The target is a bacterial nucleotidyltransferase domain-containing protein: MMEKPSDVINEFIWEVKSQLGSHIQQIVLFGSYARNDESEGSDIDILLLVDYSDAEIKEIQYSIYDVAFELEMATGKDISPVIINIEQFRYWKDTLPFYRNIKREGVVLHDTKGV

The starting design is a 67-residue minibinder: MPLSSEEKEELIERIPRGFEFLRELMVVIRELREEPSEESDEEIEELKEIKRETRADINEMIRELLR

Here is the predicted structure of the unmutated complex.
């Protein structure tokens, strides 16, 4: 039974990589779980940096949300996927507070170029 | 079209409320799961779809802040 947050995160990563392959460029944990200050009700916040355009994201996003939902039902851990084009994220990460916080405290869980 | 400052502030306020609504949906879904029936299964499917759409809306709001 998948009770630990790390097991849930790893299963989510495996499932989304199975569906989207190399289009998943980076996966970054952020928020309270990345800071190690999560509470019982905290979501697992996961950033998916992809090479898809906005139009392509609109087409594929629902498969990602379905993976999250199945794991939420199976494990009781809530998962919040955020899907952003990797070049758009790189352009803004030093400017917007949300993106700056991810740069400062995010934990890279998967990186196709860093492997 | 770039968002005005007012439009950006509106999105910044809406995004957290969207995440809170997702949490509220999951509370209801889990409660329905505790009392399985044909009716609660149908309700879960409806709430799952609302949740899917809400996730799409939140993600689009986040991406709009980049424009």
């Amino acid at each position: 039974m998948m009770e630990k947050p790390s097991d849930v995160i790893n299963e989510f990563i495996w499932e989304v990589k199975s569906q989207l392959g190399s289009h998943i460029q980076q996966i970054v944990l952020f928020g309270s779980y990345a800071r190690n200050d999560e509470s019982e009700g905290s979501d697992i916040d996961i950033l998916l940096l992809v090479d898809y355009s906005d139009a392509e994201i609109k087409e594929i996003q629902y498969s990602i949300y379905d993976v999250a939902f199945e794991l939420e039902m199976a494990t009781g851990k809530d998962i919040s996927p955020v899907i952003i084009n990797i070049e758009q994220f790189r352009y803004w990460k030093d400017t917007l507070p949300f993106y700056r916080n991810i740069k400062r405290e995010g934990v890279v869980l998967h990186d196709t170029k860093g492997v | 079209m770039p968002l005005s400052s007012e439009e950006k502030e509106e999105l910044i306020e809406r995004i957290p409320r969207g995440f809170e609504f997702l949490r509220e949906l999951m509370v209801v879904i889990r409660e329905l799961r505790e009392e399985p029936s044909e009716e609660s299964d149908e309700e879960i499917e409806e709430l799952k779809e609302i949740k899917r759409e809400t996730r799409a809306d939140i993600n689009e709001m986040i991406r709009e802040l980049l424009r």

The site on the target spans a helical face bearing Y62, Y65, F69 and acidic side chains, a strand with exposed backbone at P81 and I83, and an aromatic patch around W92, F98 and Y99. Every structure and binding effect here is computed, not measured. Each mutant is compared with the parent sequence, meaning the best design so far.

Q: How would binding shift if the binder took on I29V?

A: It would probably not shift. Valine in this first-helix position touches target F69 and M73 just as isoleucine does, so the extra carbon seems dispensable. The parent sequence keeps I29.

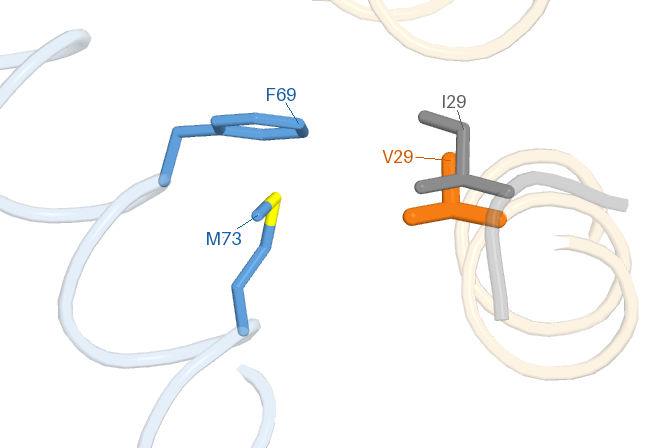
I29V beside target F69 and M73, with the old side chain gray, the new one orange and target residues blue. Only one of the repeated predictions is pictured each time, with dashes for its possible hydrogen bonds; the text goes by what most predictions agree on, which may be fewer bonds.

Q: Does K51G+L66A+R67N make this a weaker binder?

A: Yes, it is predicted to be far weaker. Binder K51, in the second helix, and the terminal R67 lose salt bridges to target E72 and D54, respectively. Alanine at 66 keeps leucine's contacts with target Q88 and W92 but cannot reach I84 or Y99. Any of these losses could contribute.

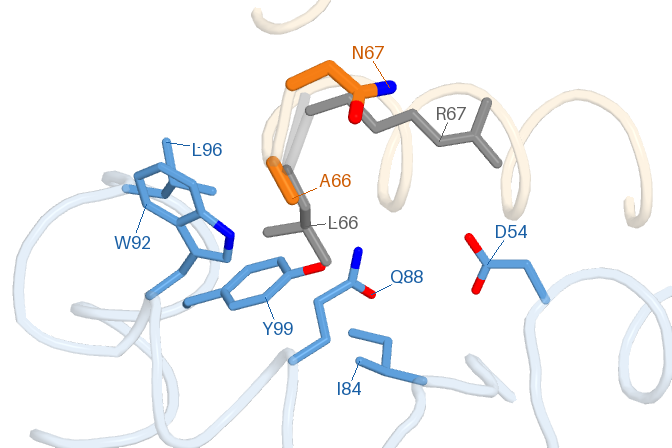
L66A+R67N with target D54, I84, Q88, W92 and Y99.

Q: Quick question: does R55Y+A56L+L66Y improve binding?

A: No, predicted binding falls sharply. Tyrosine at 55 gives up arginine's salt bridge to target E72, leucine at 56 adds contact with target Q61, and tyrosine at 66 shifts from target I84 and Q88 toward L96 and F98. Binder N59 also loses its hydrogen bond to target Y65. The new packing apparently cannot compensate.

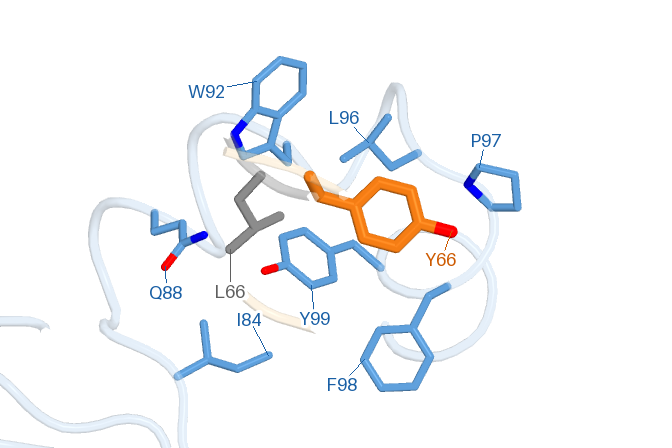
L66Y among target I84, Q88, W92, L96, F98 and Y99.

Q: If the binder carried I29L+R33I+K51F, would binding get stronger?

A: No, it is expected to weaken greatly. Binder positions 29 and 33 largely let go of target M73, while position 51 trades its salt bridge with target E72 for packing against F69. Removing positive charge near an acidic surface may be part of the cost.

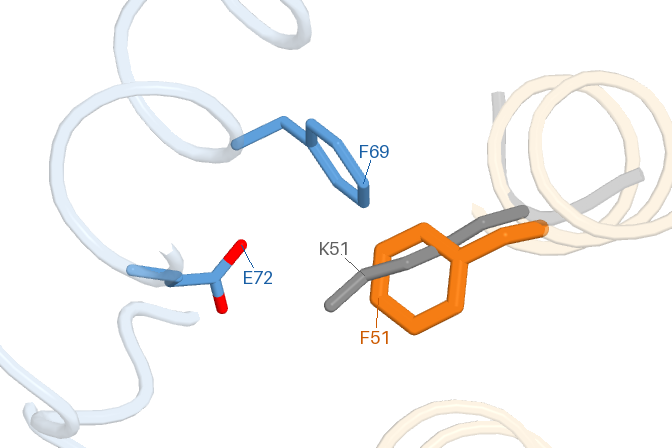
K51F beside target F69 and E72.

Q: What would I29V+R55Y+I62Y do to binding?

A: It would likely weaken. Tyrosine at 55 makes a hydrogen bond to target E72 in place of a salt bridge. Tyrosine at 62 reaches target F98 and Y99, but neighboring binder R63 loses its salt bridge to target D54. Since I29V alone is neutral, suspicion falls on one or both tyrosines.

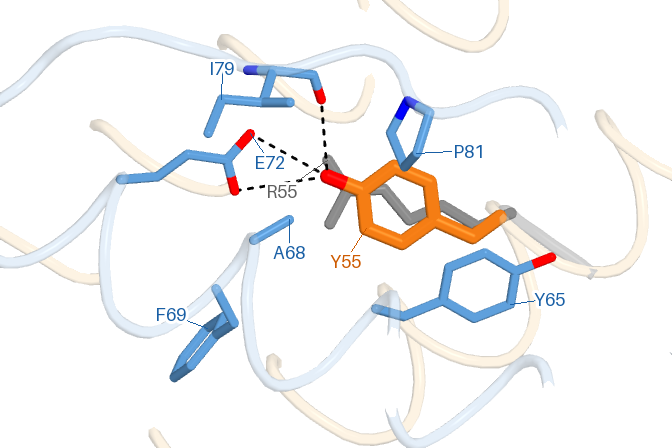
R55Y with target Y65, E72, I79 and P81.

Q: Does N59Q weaken binding?

A: Yes, severely, according to the prediction. Binder N59, in the second helix, hydrogen-bonds to target Y65 and the backbone of P81 and I83. With glutamine, the binder cannot be placed reliably. The amide group is the same, so the likely problem is reach: backbone partners have little freedom to accommodate a longer side chain.

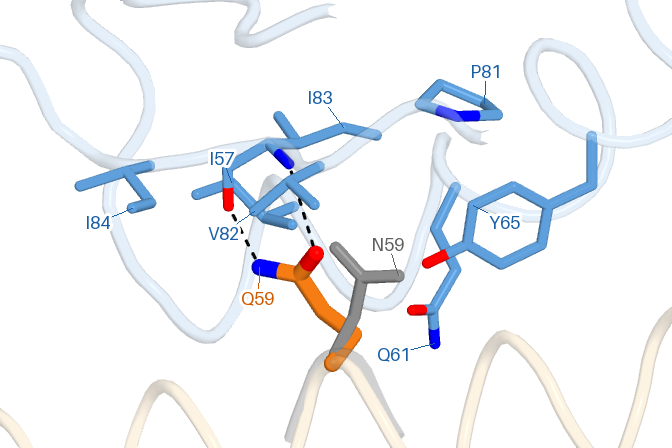
N59Q with target Y65, P81 and I83.

Q: Does L65Y help the binder hold the target?

A: No, modelled binding is worse. Binder L65 only grazes target L96, and tyrosine finds no lasting partner. Next door, binder L66 loses contact with target Q88, so the ring may disturb the end of the helix, though the contacts offer only a thin explanation.

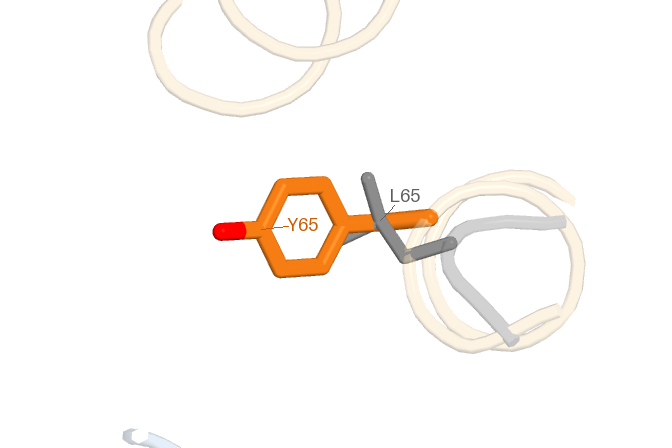
L65Y, with no target residue near enough to draw.

Q: Would binding get stronger with I29R+K51R+L66M?

A: No, it would probably be much weaker. Arginine at 51 pairs with target D78 as well as E72, and methionine at 66 preserves leucine's contacts. However, arginine at 29 leaves target F69 and M73 for E72, and binder M26 and R30 lose some original contacts. That first-helix rearrangement is a plausible cause, but it is not isolated.

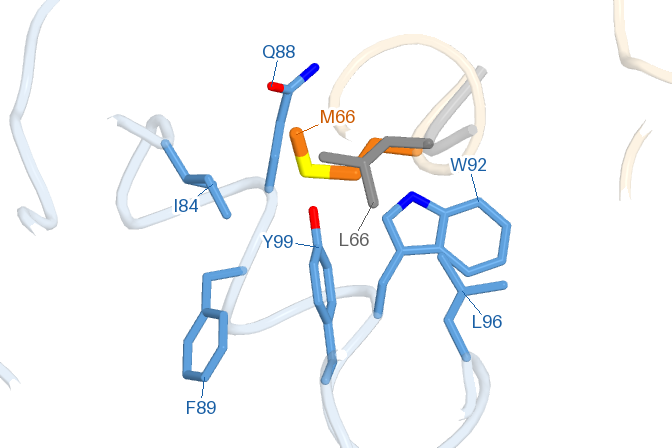
L66M among target I84, Q88, W92 and Y99.

Q: How would binding respond to R52M+N59L+L66M?

A: It would likely drop steeply, and no trustworthy bound structure emerges. Methionine cannot reproduce binder R52's salt bridge to target D66, and leucine cannot make the side-chain hydrogen bonds of binder N59. Given N59Q, position 59 is a reasonable suspect.

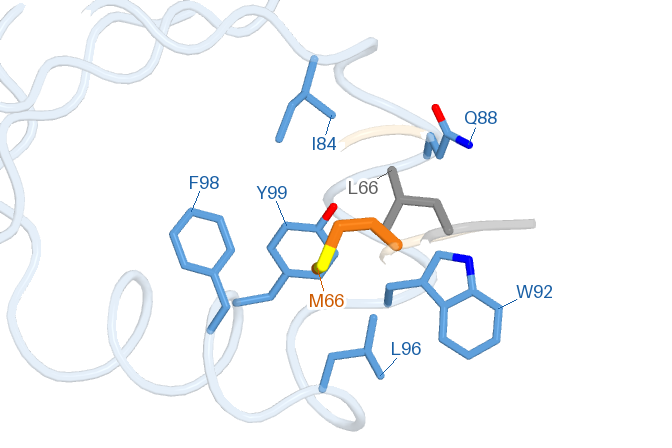
L66M, with the mutant laid onto the parent's pose, near target I84, Q88, W92 and Y99.

Q: Does M26S make this a weaker binder?

A: No, it is predicted to be a stronger one. In the first helix, methionine rests against target F69, whereas serine hydrogen-bonds to target E72 and D78. Binder K51 and R55 gain salt bridges to D78 as binder R30 loses its own. A small hydroxyl-bearing residue seems to suit this acidic spot, and the mutant becomes the parent sequence.

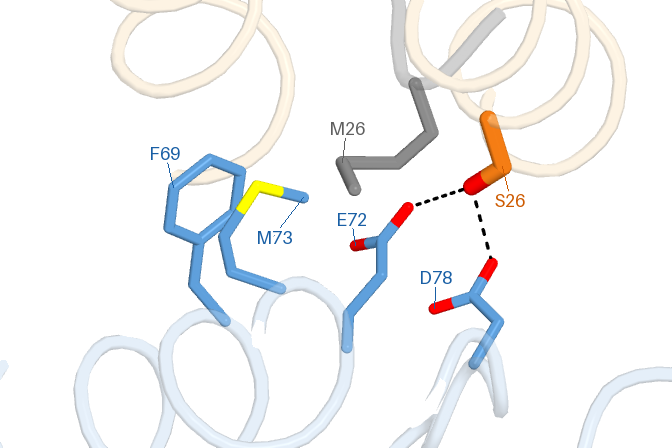
M26S with target F69, E72, M73 and D78.

Q: Does I12K+R23L+R52F make the binder bind better?

A: No, computed binding is far worse. Binder position 12 stays at the fringe, while R23 and R52 give up salt bridges to target D43 and D66, respectively. Phenylalanine at 52 lies against target Y62, Y65, D66 and F69, and binder K48 takes over pairing with D66, but that apparently falls short.

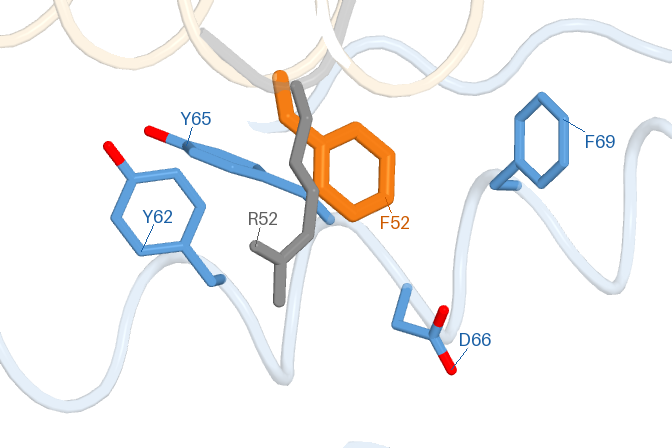
R52F against target Y62, Y65, D66 and F69.

Q: If the binder carried R33G+R55L+L66R, would binding get stronger?

A: Yes, it is expected to strengthen. Arginine at 66 still packs into the aromatic patch while adding a salt bridge to target D54 and hydrogen bonds to Q88 and Y99, a good use of its greasy stem and charged tip. Leucine at 55 sheds arginine's polar bonds but stays against target Y65, S80 and P81. Glycine at 33 releases target M73.

Binder I12 also gains contact with target P97, and binder I15 and F19 with target F98. No single replacement can claim the credit, and all three enter the parent sequence.

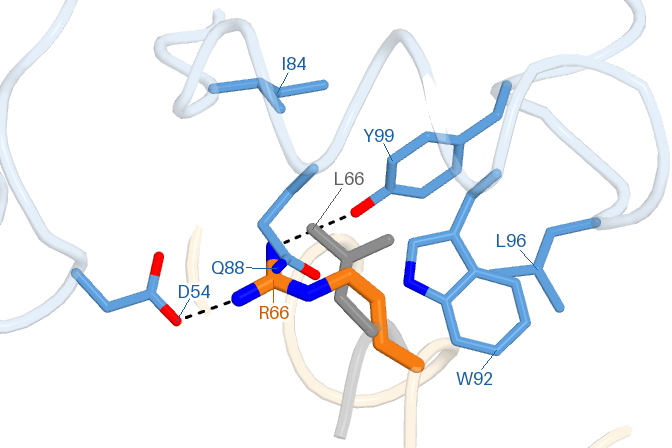
L66R with target D54, Q88, W92, L96 and Y99.

Q: How would binding shift with N59R?

A: It would likely weaken drastically. As with glutamine, the bound structure becomes uncertain. Arginine is probably too long to reproduce asparagine's hydrogen bonds to target Y65, P81 and I83.

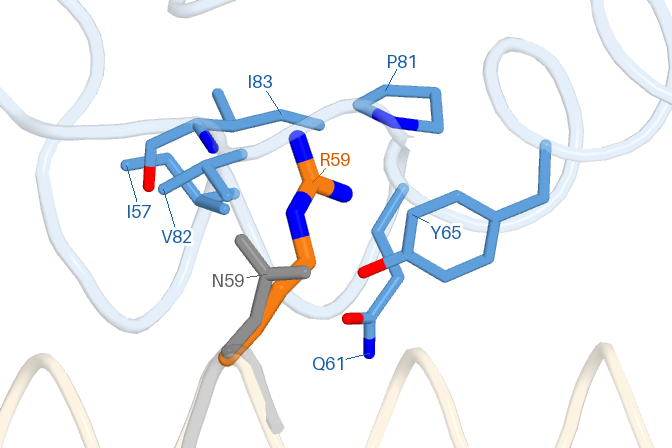
N59R, with the mutant laid onto the parent's pose, near target Y65, P81 and I83.

Q: Does E53D+I62V+R66F weaken binding?

A: Yes, the predicted loss is large. The shorter aspartate at 53 loses a hydrogen bond to target Y62, and valine at 62 no longer reaches target V82. Phenylalanine at 66 stays in the aromatic patch but lacks arginine's polar bonds to target D54, Q88 and Y99. First-helix packing against target P97 and F98 also disappears.

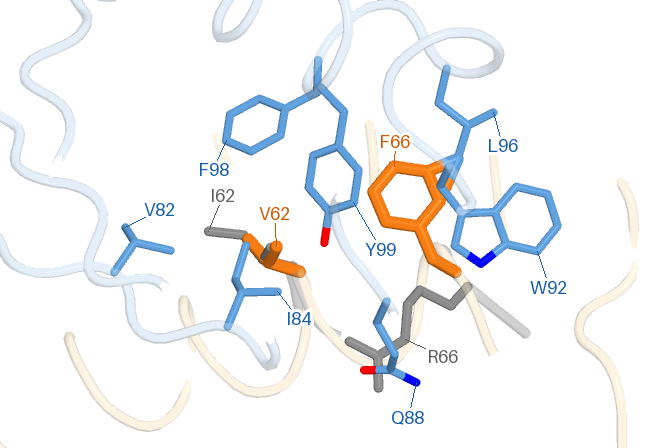
I62V+R66F among target V82, I84, W92, F98 and Y99.

Q: Quick question: does E53M improve binding?

A: No, modelled binding stays about the same. Binder E53 touches and hydrogen-bonds to target Y62, while methionine makes no persistent contact, suggesting that this interaction contributes little. The parent sequence keeps E53.

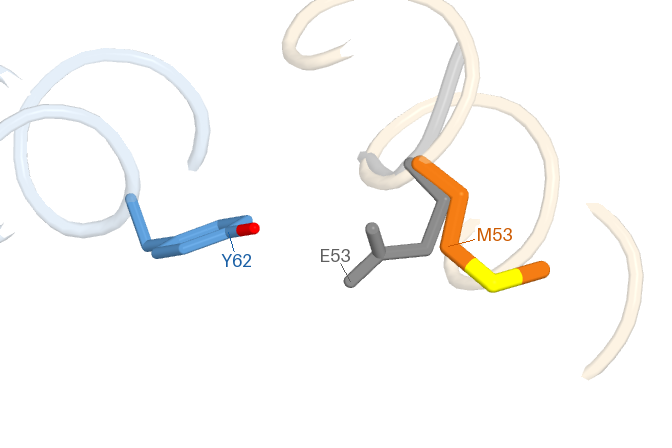
E53M beside target Y62.

Q: Would the binder hold on more tightly with I62M?

A: No, binding would probably be similar. Methionine keeps isoleucine's contacts with target V82, F98 and Y99 but loses I84, while binder P16 and L65 replace F19 against target F98. Either hydrophobic side chain seems to serve, and I62 stays.

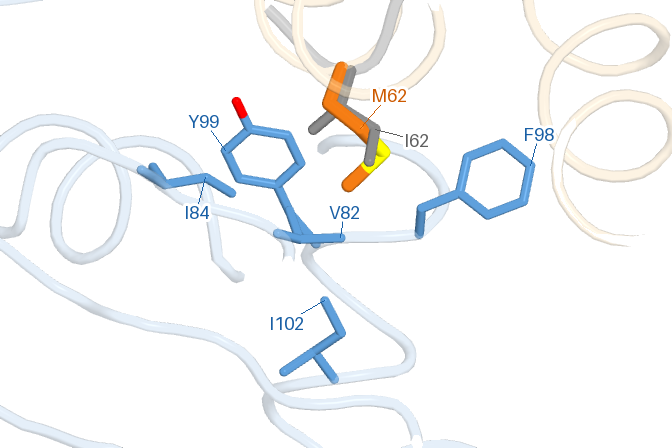
I62M among target V82, I84, F98 and Y99.

Q: How would binding change with L22A+R30Q+R52D?

A: It would likely be much weaker. Binder L22 loses its light touch on target D78 and S80, R30 its hydrogen bond to the target G76 backbone, and R52 its contacts with target Y62 and D66. Aspartate at 52 may even repel D66. Binder L55 and N59 also lose their hold on target P81.

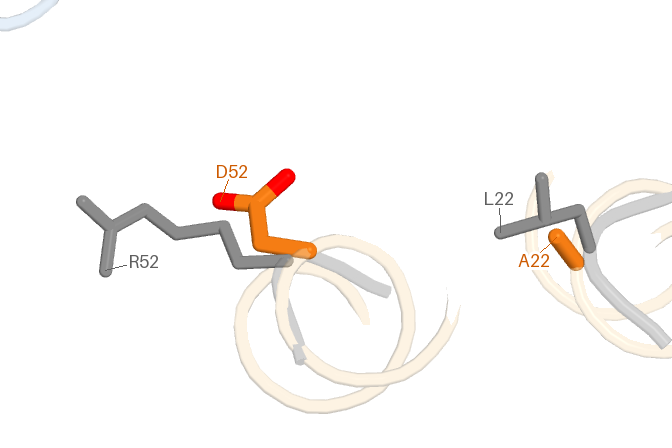
L22A+R52D, with the old binder laid onto the new pose and no target residue near enough to draw.

The best design by predicted binding carries M26S+R33G+R55L+L66R: MPLSSEEKEELIERIPRGFEFLRELSVVIRELGEEPSEESDEEIEELKEIKRETLADINEMIRELRR

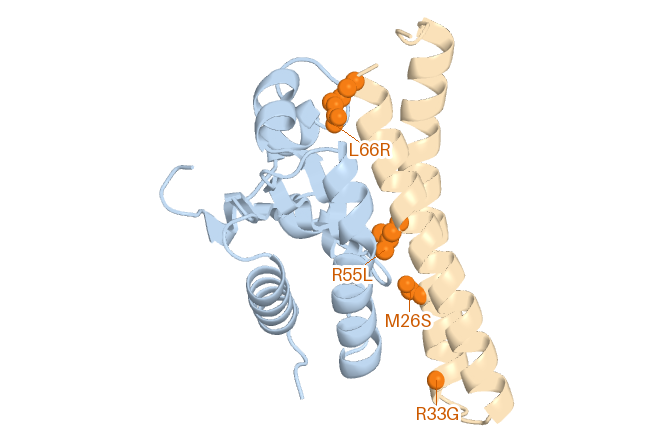
The final complex, with the target pale blue, the binder pale orange and side chains that differ from the start as orange spheres.

The predictions favor a binder whose second helix presents asparagine at 59 to the target's exposed strand backbone. Around it, they favor hydrophobic packing: leucine fits at binder position 55, and isoleucine or methionine at 62. The target's acidic residues are best met by a small hydrogen-bond donor at binder position 26 and, judging from combined replacements, positive side chains at 51, 52 and 66. Arginine at 66 serves both target D54 and the aromatic patch.

Binder position 29 tolerates valine, and 53 tolerates methionine. The predictions argue against lengthening N59, stripping charge from K51 or R52, or adding rings simply because the target is aromatic. Every mutant here that introduces tyrosine or phenylalanine has weaker predicted binding, even when it makes new contacts.